# Mutating a minibinder against a TetR family regulator

Target, a TetR family transcriptional regulator from Pseudoleptotrichia goodfellowii, possibly a single domain: MRKIDKKLNGTYEKILQTTIKLIQEEGSKNLTMKKVAEKAKVNKALVNYHFTGKENLIKEAVSVMSKDLWAIFDVLDNYDLDARSRFKKFLTDFLNQLVKFKESVKYLLCEGEFLFDEQRQFSAYVKNVGLPKMKKVLFEIIGEESRVSENLIIMQMLGALALPNLINSKENGVFKFKLPEIEKQVEIIVERL

Starting binder: MTSKERIEKAIKNFSEFMYDLAQFIYEKRKKGEITDDDEDDILIDLFIGLVMLALIIDEILNA

The target site was largely helical, with hydrophobic residues such as L109, L131, M155 and L166, several lysines, and a loop running from G112 to F114. The binder had 63 residues in two helices and began without a reliable pose. The structures and binding effects described here may be plausible, but all were computed and none measured.

## Variant 1

L43W, I44W and A54W, all in binder helix 2, ranked worse than the start. The added tryptophans produced no dependable pose, leaving no contacts to explain the decline.

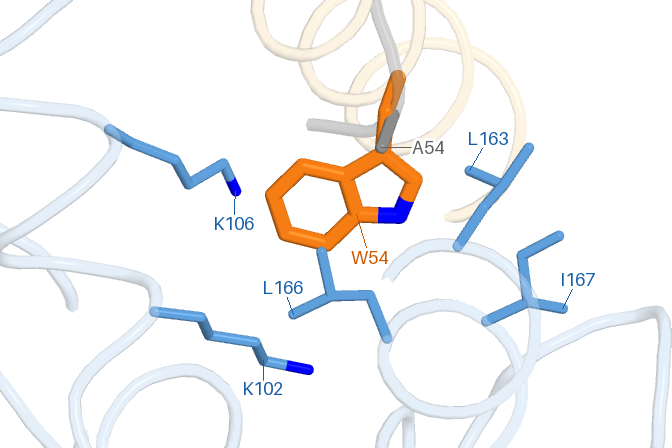
A54W near target K102, K106, L163, L166 and I167, with the old side chain gray, the new one orange and target residues blue. Only one of the repeated predictions is pictured each time, with dashes for its possible hydrogen bonds; a bond that most other predictions lack is treated as absent in the text.

## Variant 2

D37Q, M52L and A54W in helix 2 were predicted to impair binding. The pose remained unresolved, so the cause was unclear.

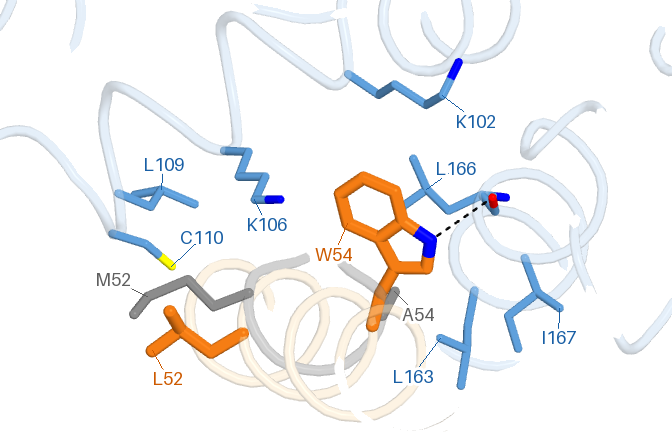
A54W and M52L near target K102, K106, L109, C110, L163, L166 and I167.

## Variant 3

With D41F, binding was less likely, by the model. Trading this helix 2 acid for an aromatic ring still left the binder's placement uncertain, and the start remained the working design.

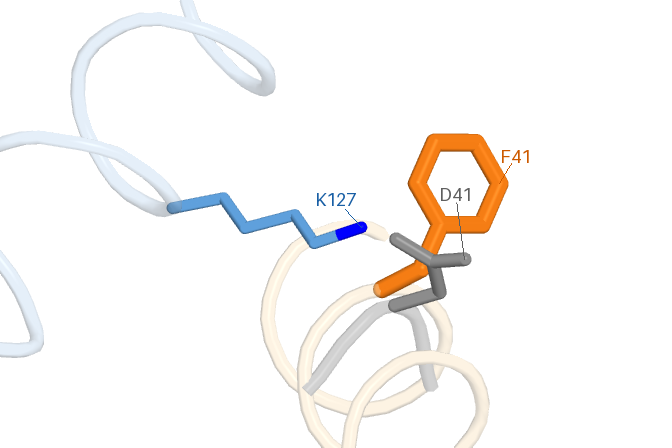
D41F beside target K127.

## Variant 4

L43T ranked better and became the working design. A credible pose appeared, with T43 on helix 2 hydrogen-bonding to target N151. Threonine's hydroxyl can pair with an amide as leucine cannot, which may have helped locate the helix.

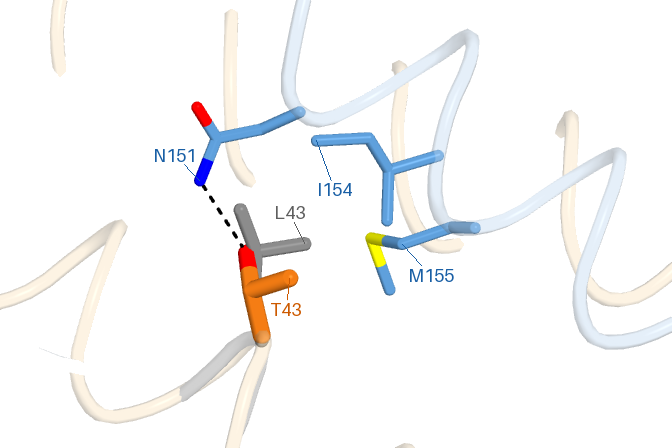
L43T with target N151, I154 and M155.

## Variant 5

Y19W and A22W in helix 1, together with D40Y in helix 2, were predicted to destabilize the complex greatly. Binder Y19 had packed against target L152 and Q156, and A22 against L152 and M155. Binder D40 had touched target L131, formed a salt bridge with K135 and hydrogen-bonded to N151. The pose became unreliable, perhaps through crowding or the missing charge, and the mutations were dropped.

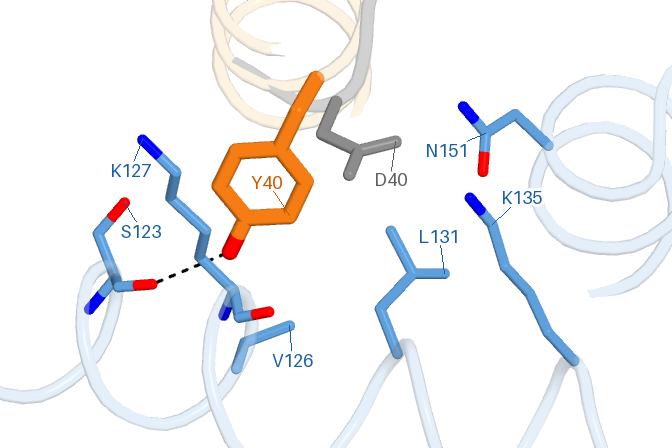
D40Y among target S123, V126, K127, L131, K135 and N151.

## Variant 6

N13Q, I34M and D38V made the modelled interaction much stronger, and all were carried forward. In helix 1, N13 had lacked a steady contact. Q13 hydrogen-bonded to the backbone of target L108, L109, G112 and F114 and packed against E113 and F114. Positions 34 in the loop and 38 in helix 2 had no lasting contacts before or after.

The pose also shifted. Binder R6 gained packing on target C110 and E111 and a salt bridge to E111, while binder I7, I11 and F14 left target F175, P164 and L163, respectively. Glutamine's extra reach was a plausible contributor, but was not tested alone.

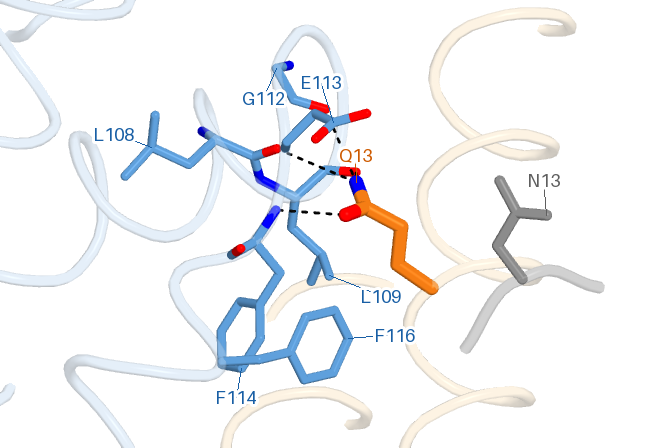
N13Q with target L108, L109, G112, E113, F114 and F116, the old binder laid onto the new pose.

## Variant 7

Y19D, E33P and D37S were predicted to improve binding and joined the working design. Position 19, now without a steady target contact, gained none, nor did loop position 33. In helix 2, S37 replaced a salt bridge to target K127 with a hydrogen bond. That exchange did not obviously explain the gain.

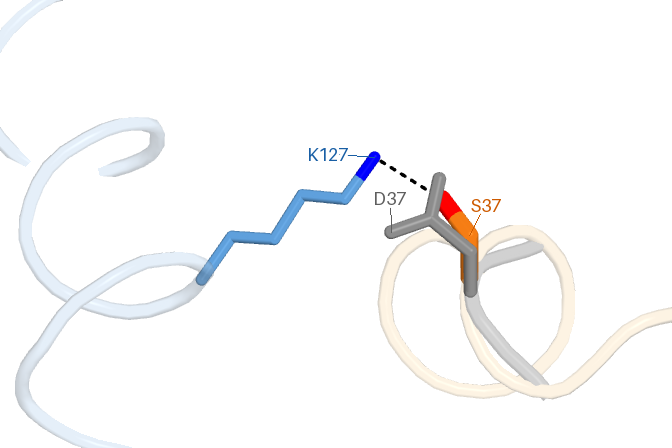
D37S beside target K127.

## Variant 8

F47L left the ranking about the same and was not kept. F47, in helix 2, had packed against target F94, L158 and A162, whereas leucine met M155 and L158. This nonpolar patch apparently accepted either side chain.

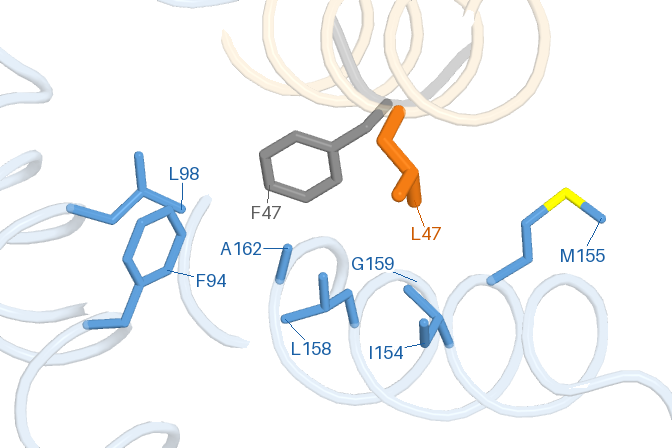
F47L among target F94, L98, I154, M155, L158, G159 and A162.

## Variant 9

L50F made little difference to predicted binding. Leucine in helix 2 had only grazed target G159 and L163, and phenylalanine packed against both. The fuller contact brought no evident benefit, so L50 stayed.

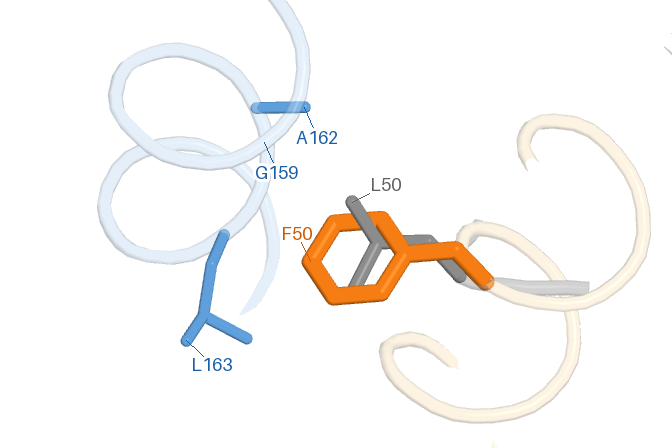
L50F with target G159, A162 and L163.

## Variant 10

K30E, T43F and L61E weakened the modelled interaction. Position 30 in helix 1 had no steady contact either way. F43 packed against target N151 and M155 but lacked threonine's hydrogen bond. Near the end of helix 2, E61 kept leucine's contact with target V174 but lost F175. Either loss could have mattered.

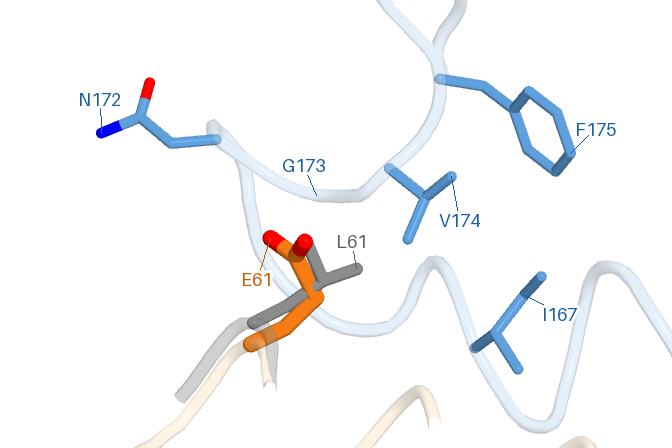
L61E near target I167, N172, G173, V174 and F175.

## Variant 11

L46R, E59Q and L61V, all in helix 2, ranked far worse. Binder L46 had brushed target M155, E59 had touched C110 and paired with K106, and L61 had rested on V174 and F175. No trustworthy pose survived. Arginine beside a nonpolar surface was one possible cause, the shorter valine another.

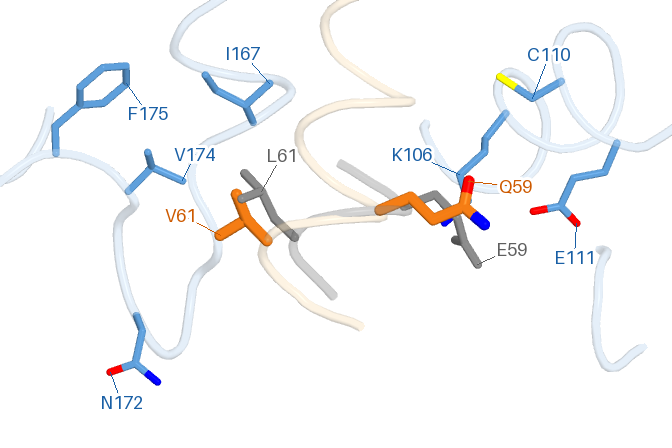
E59Q and L61V near target K106, C110, E111, I167, N172, V174 and F175.

## Variant 12

K9R, A10Y and E59V made binding less likely, by the model. In helix 1, R9 exchanged packing on target C110, E111 and G112 for a hydrogen bond to the C110 backbone. Y10 kept alanine's contacts with target L109 and C110, adding packing and a backbone hydrogen bond at K106. V59 still touched target K106 but lost the salt bridge and C110. Binder M1 and R6 both left target E111, suggesting that the larger residues had displaced the start of helix 1.

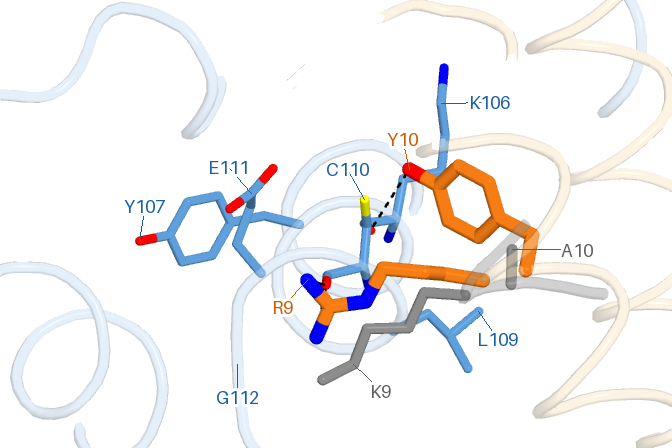
A10Y and K9R with target K106, Y107, L109, C110, E111 and G112.

## Variant 13

R6L, D40V and L50A were predicted to impair binding severely. L6 kept target C110 but lost the E111 salt bridge, and binder M1 and K9 also left E111. V40 packed on target K127 and L131 without aspartate's bonds to K135 and N151. A50 only skimmed target L163. New packing elsewhere, including binder L46 on target M155, evidently did not offset the losses.

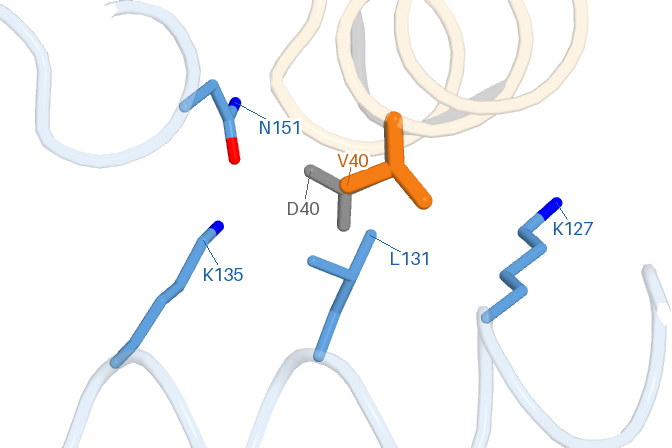
D40V with target K127, L131, K135 and N151.

## Variant 14

E59V alone left the modelled interaction essentially unchanged and was not adopted. Valine retained packing on target K106 and C110 without the salt bridge. That charge pair therefore seemed dispensable, pointing to the helix 1 mutations as the likelier problem in variant 12.

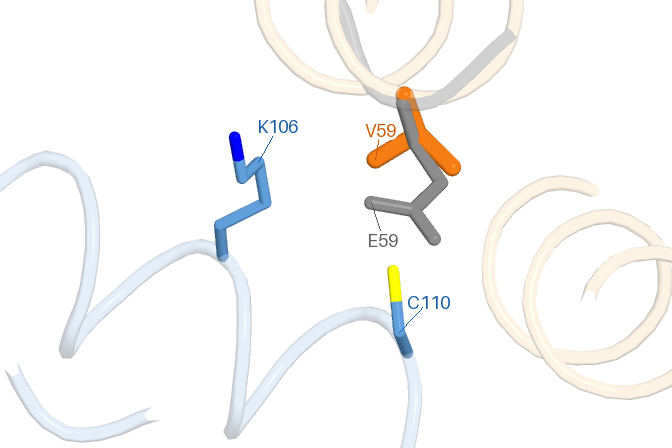
E59V beside target K106 and C110.

## Variant 15

A10I, L50N and E59D ranked far below the working design. I10 kept target C110 but lost L109, N50 lightly touched G159, A162 and L163, and D59 kept the K106 salt bridge but lost C110. Binder M1, R6 and K9 left target E111, with R6 now pairing with E103 near the like-charged K106. Bulk at position 10 may again have displaced helix 1, though asparagine was also an awkward partner for a nonpolar patch.

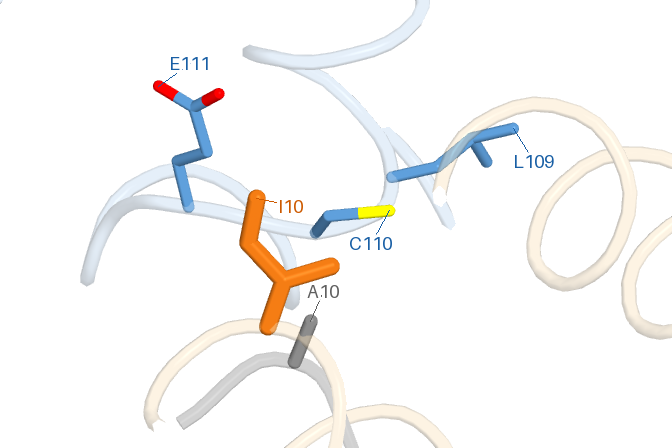
A10I with target L109, C110 and E111.

## Variant 16

With Q13W, D40W and F47V, the modelled interaction became far weaker. W13 packed against target L109, E113, F114 and F116 but lost glutamine's backbone hydrogen bonds. W40 spread over target L131, K135, E150, N151 and I154 without aspartate's polar bonds, and V47 retained only target L158. Broader packing seemed a poor substitute for directed polar contacts, although the smaller valine may have contributed.

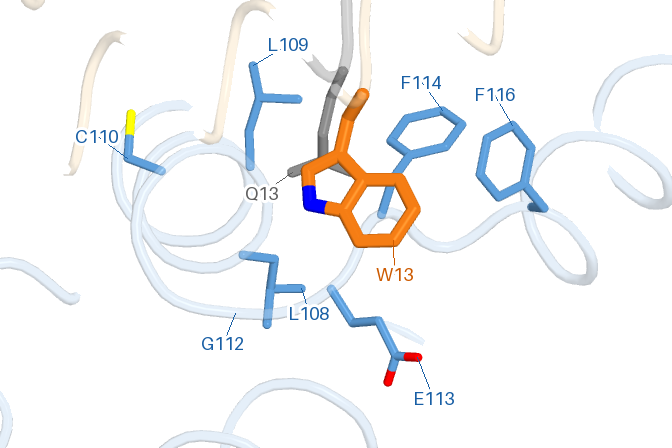
Q13W with target L108, L109, C110, G112, E113, F114 and F116.

## Variant 17

A10P, F17P and L50Y were predicted to destabilize the complex sharply. P10 still touched target L109 and C110, and P17 gained a contact with F116. Y50 packed on target G159 and L163 and hydrogen-bonded to the G159 backbone. However, binder R6 left target C110 and E111, and K9 left C110. Proline lacks the backbone NH that a helix uses, so the pair probably distorted helix 1.

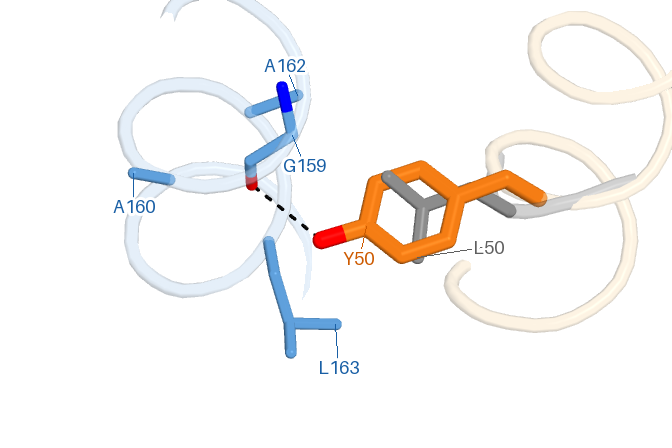
L50Y with target G159, A160, A162 and L163.

## Variant 18

F17K ranked about level with the working design and was not retained. Phenylalanine in helix 1 had made no steady contact, while lysine packed on target F116 and hydrogen-bonded to Q119. These additions brought no clear predicted gain.

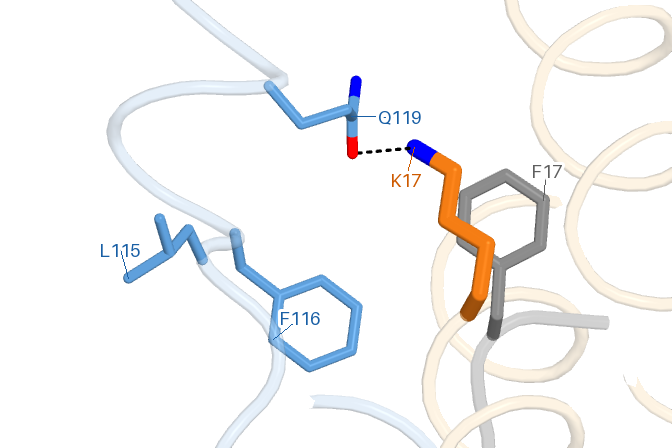
F17K with target L115, F116 and Q119.

## The best design and what the target favored

Variant 7 was the best overall, ranking far better than the start with a confidently predicted interface. It carried N13Q, Y19D, E33P, I34M, D37S, D38V and L43T.

Final binder: MTSKERIEKAIKQFSEFMDDLAQFIYEKRKKGPMTDSVEDDITIDLFIGLVMLALIIDEILNA

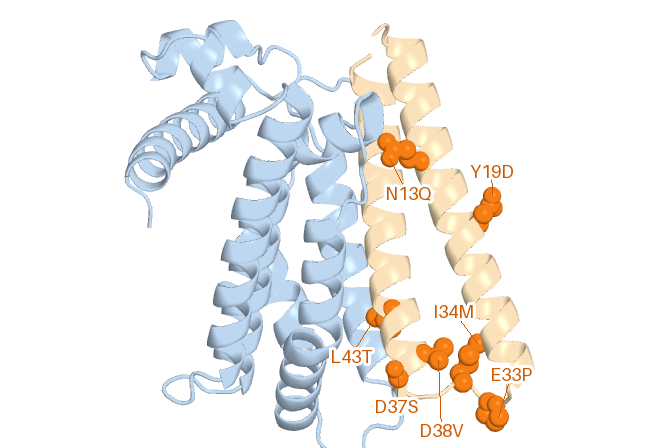
The final complex, with the target pale blue, the binder pale orange and side chains that differ from the start as orange spheres.

On binder helix 1, the predictions favored Q13 bonding to the target backbone around L108 to F114, a small A10 against L109 and C110, and a positive R6 opposite E111. On helix 2, they favored a small polar T43 at target N151 and an acidic D40 at K135 and N151. Of these, only T43 was supported by a single mutation.

Hydrophobic residues carried much of the remaining interface: binder I44 on target V126 and L131, F47 or leucine at target L158, V51 and A54 on target L166, L55 on target V105 and L109, and L61 on target V174 and F175. Binder D41 paired with target K127, and D58 with K102 and K106.

Extra contacts from F50 or K17 brought no predicted advantage, and position 59 did not need its charge. Although the evidence came from combined mutations, the predictions argued against bulk at binder position 10, prolines within helix 1, shortening or charging L61, and replacing the polar residues at 6, 13, 40 and 43 with hydrophobic ones.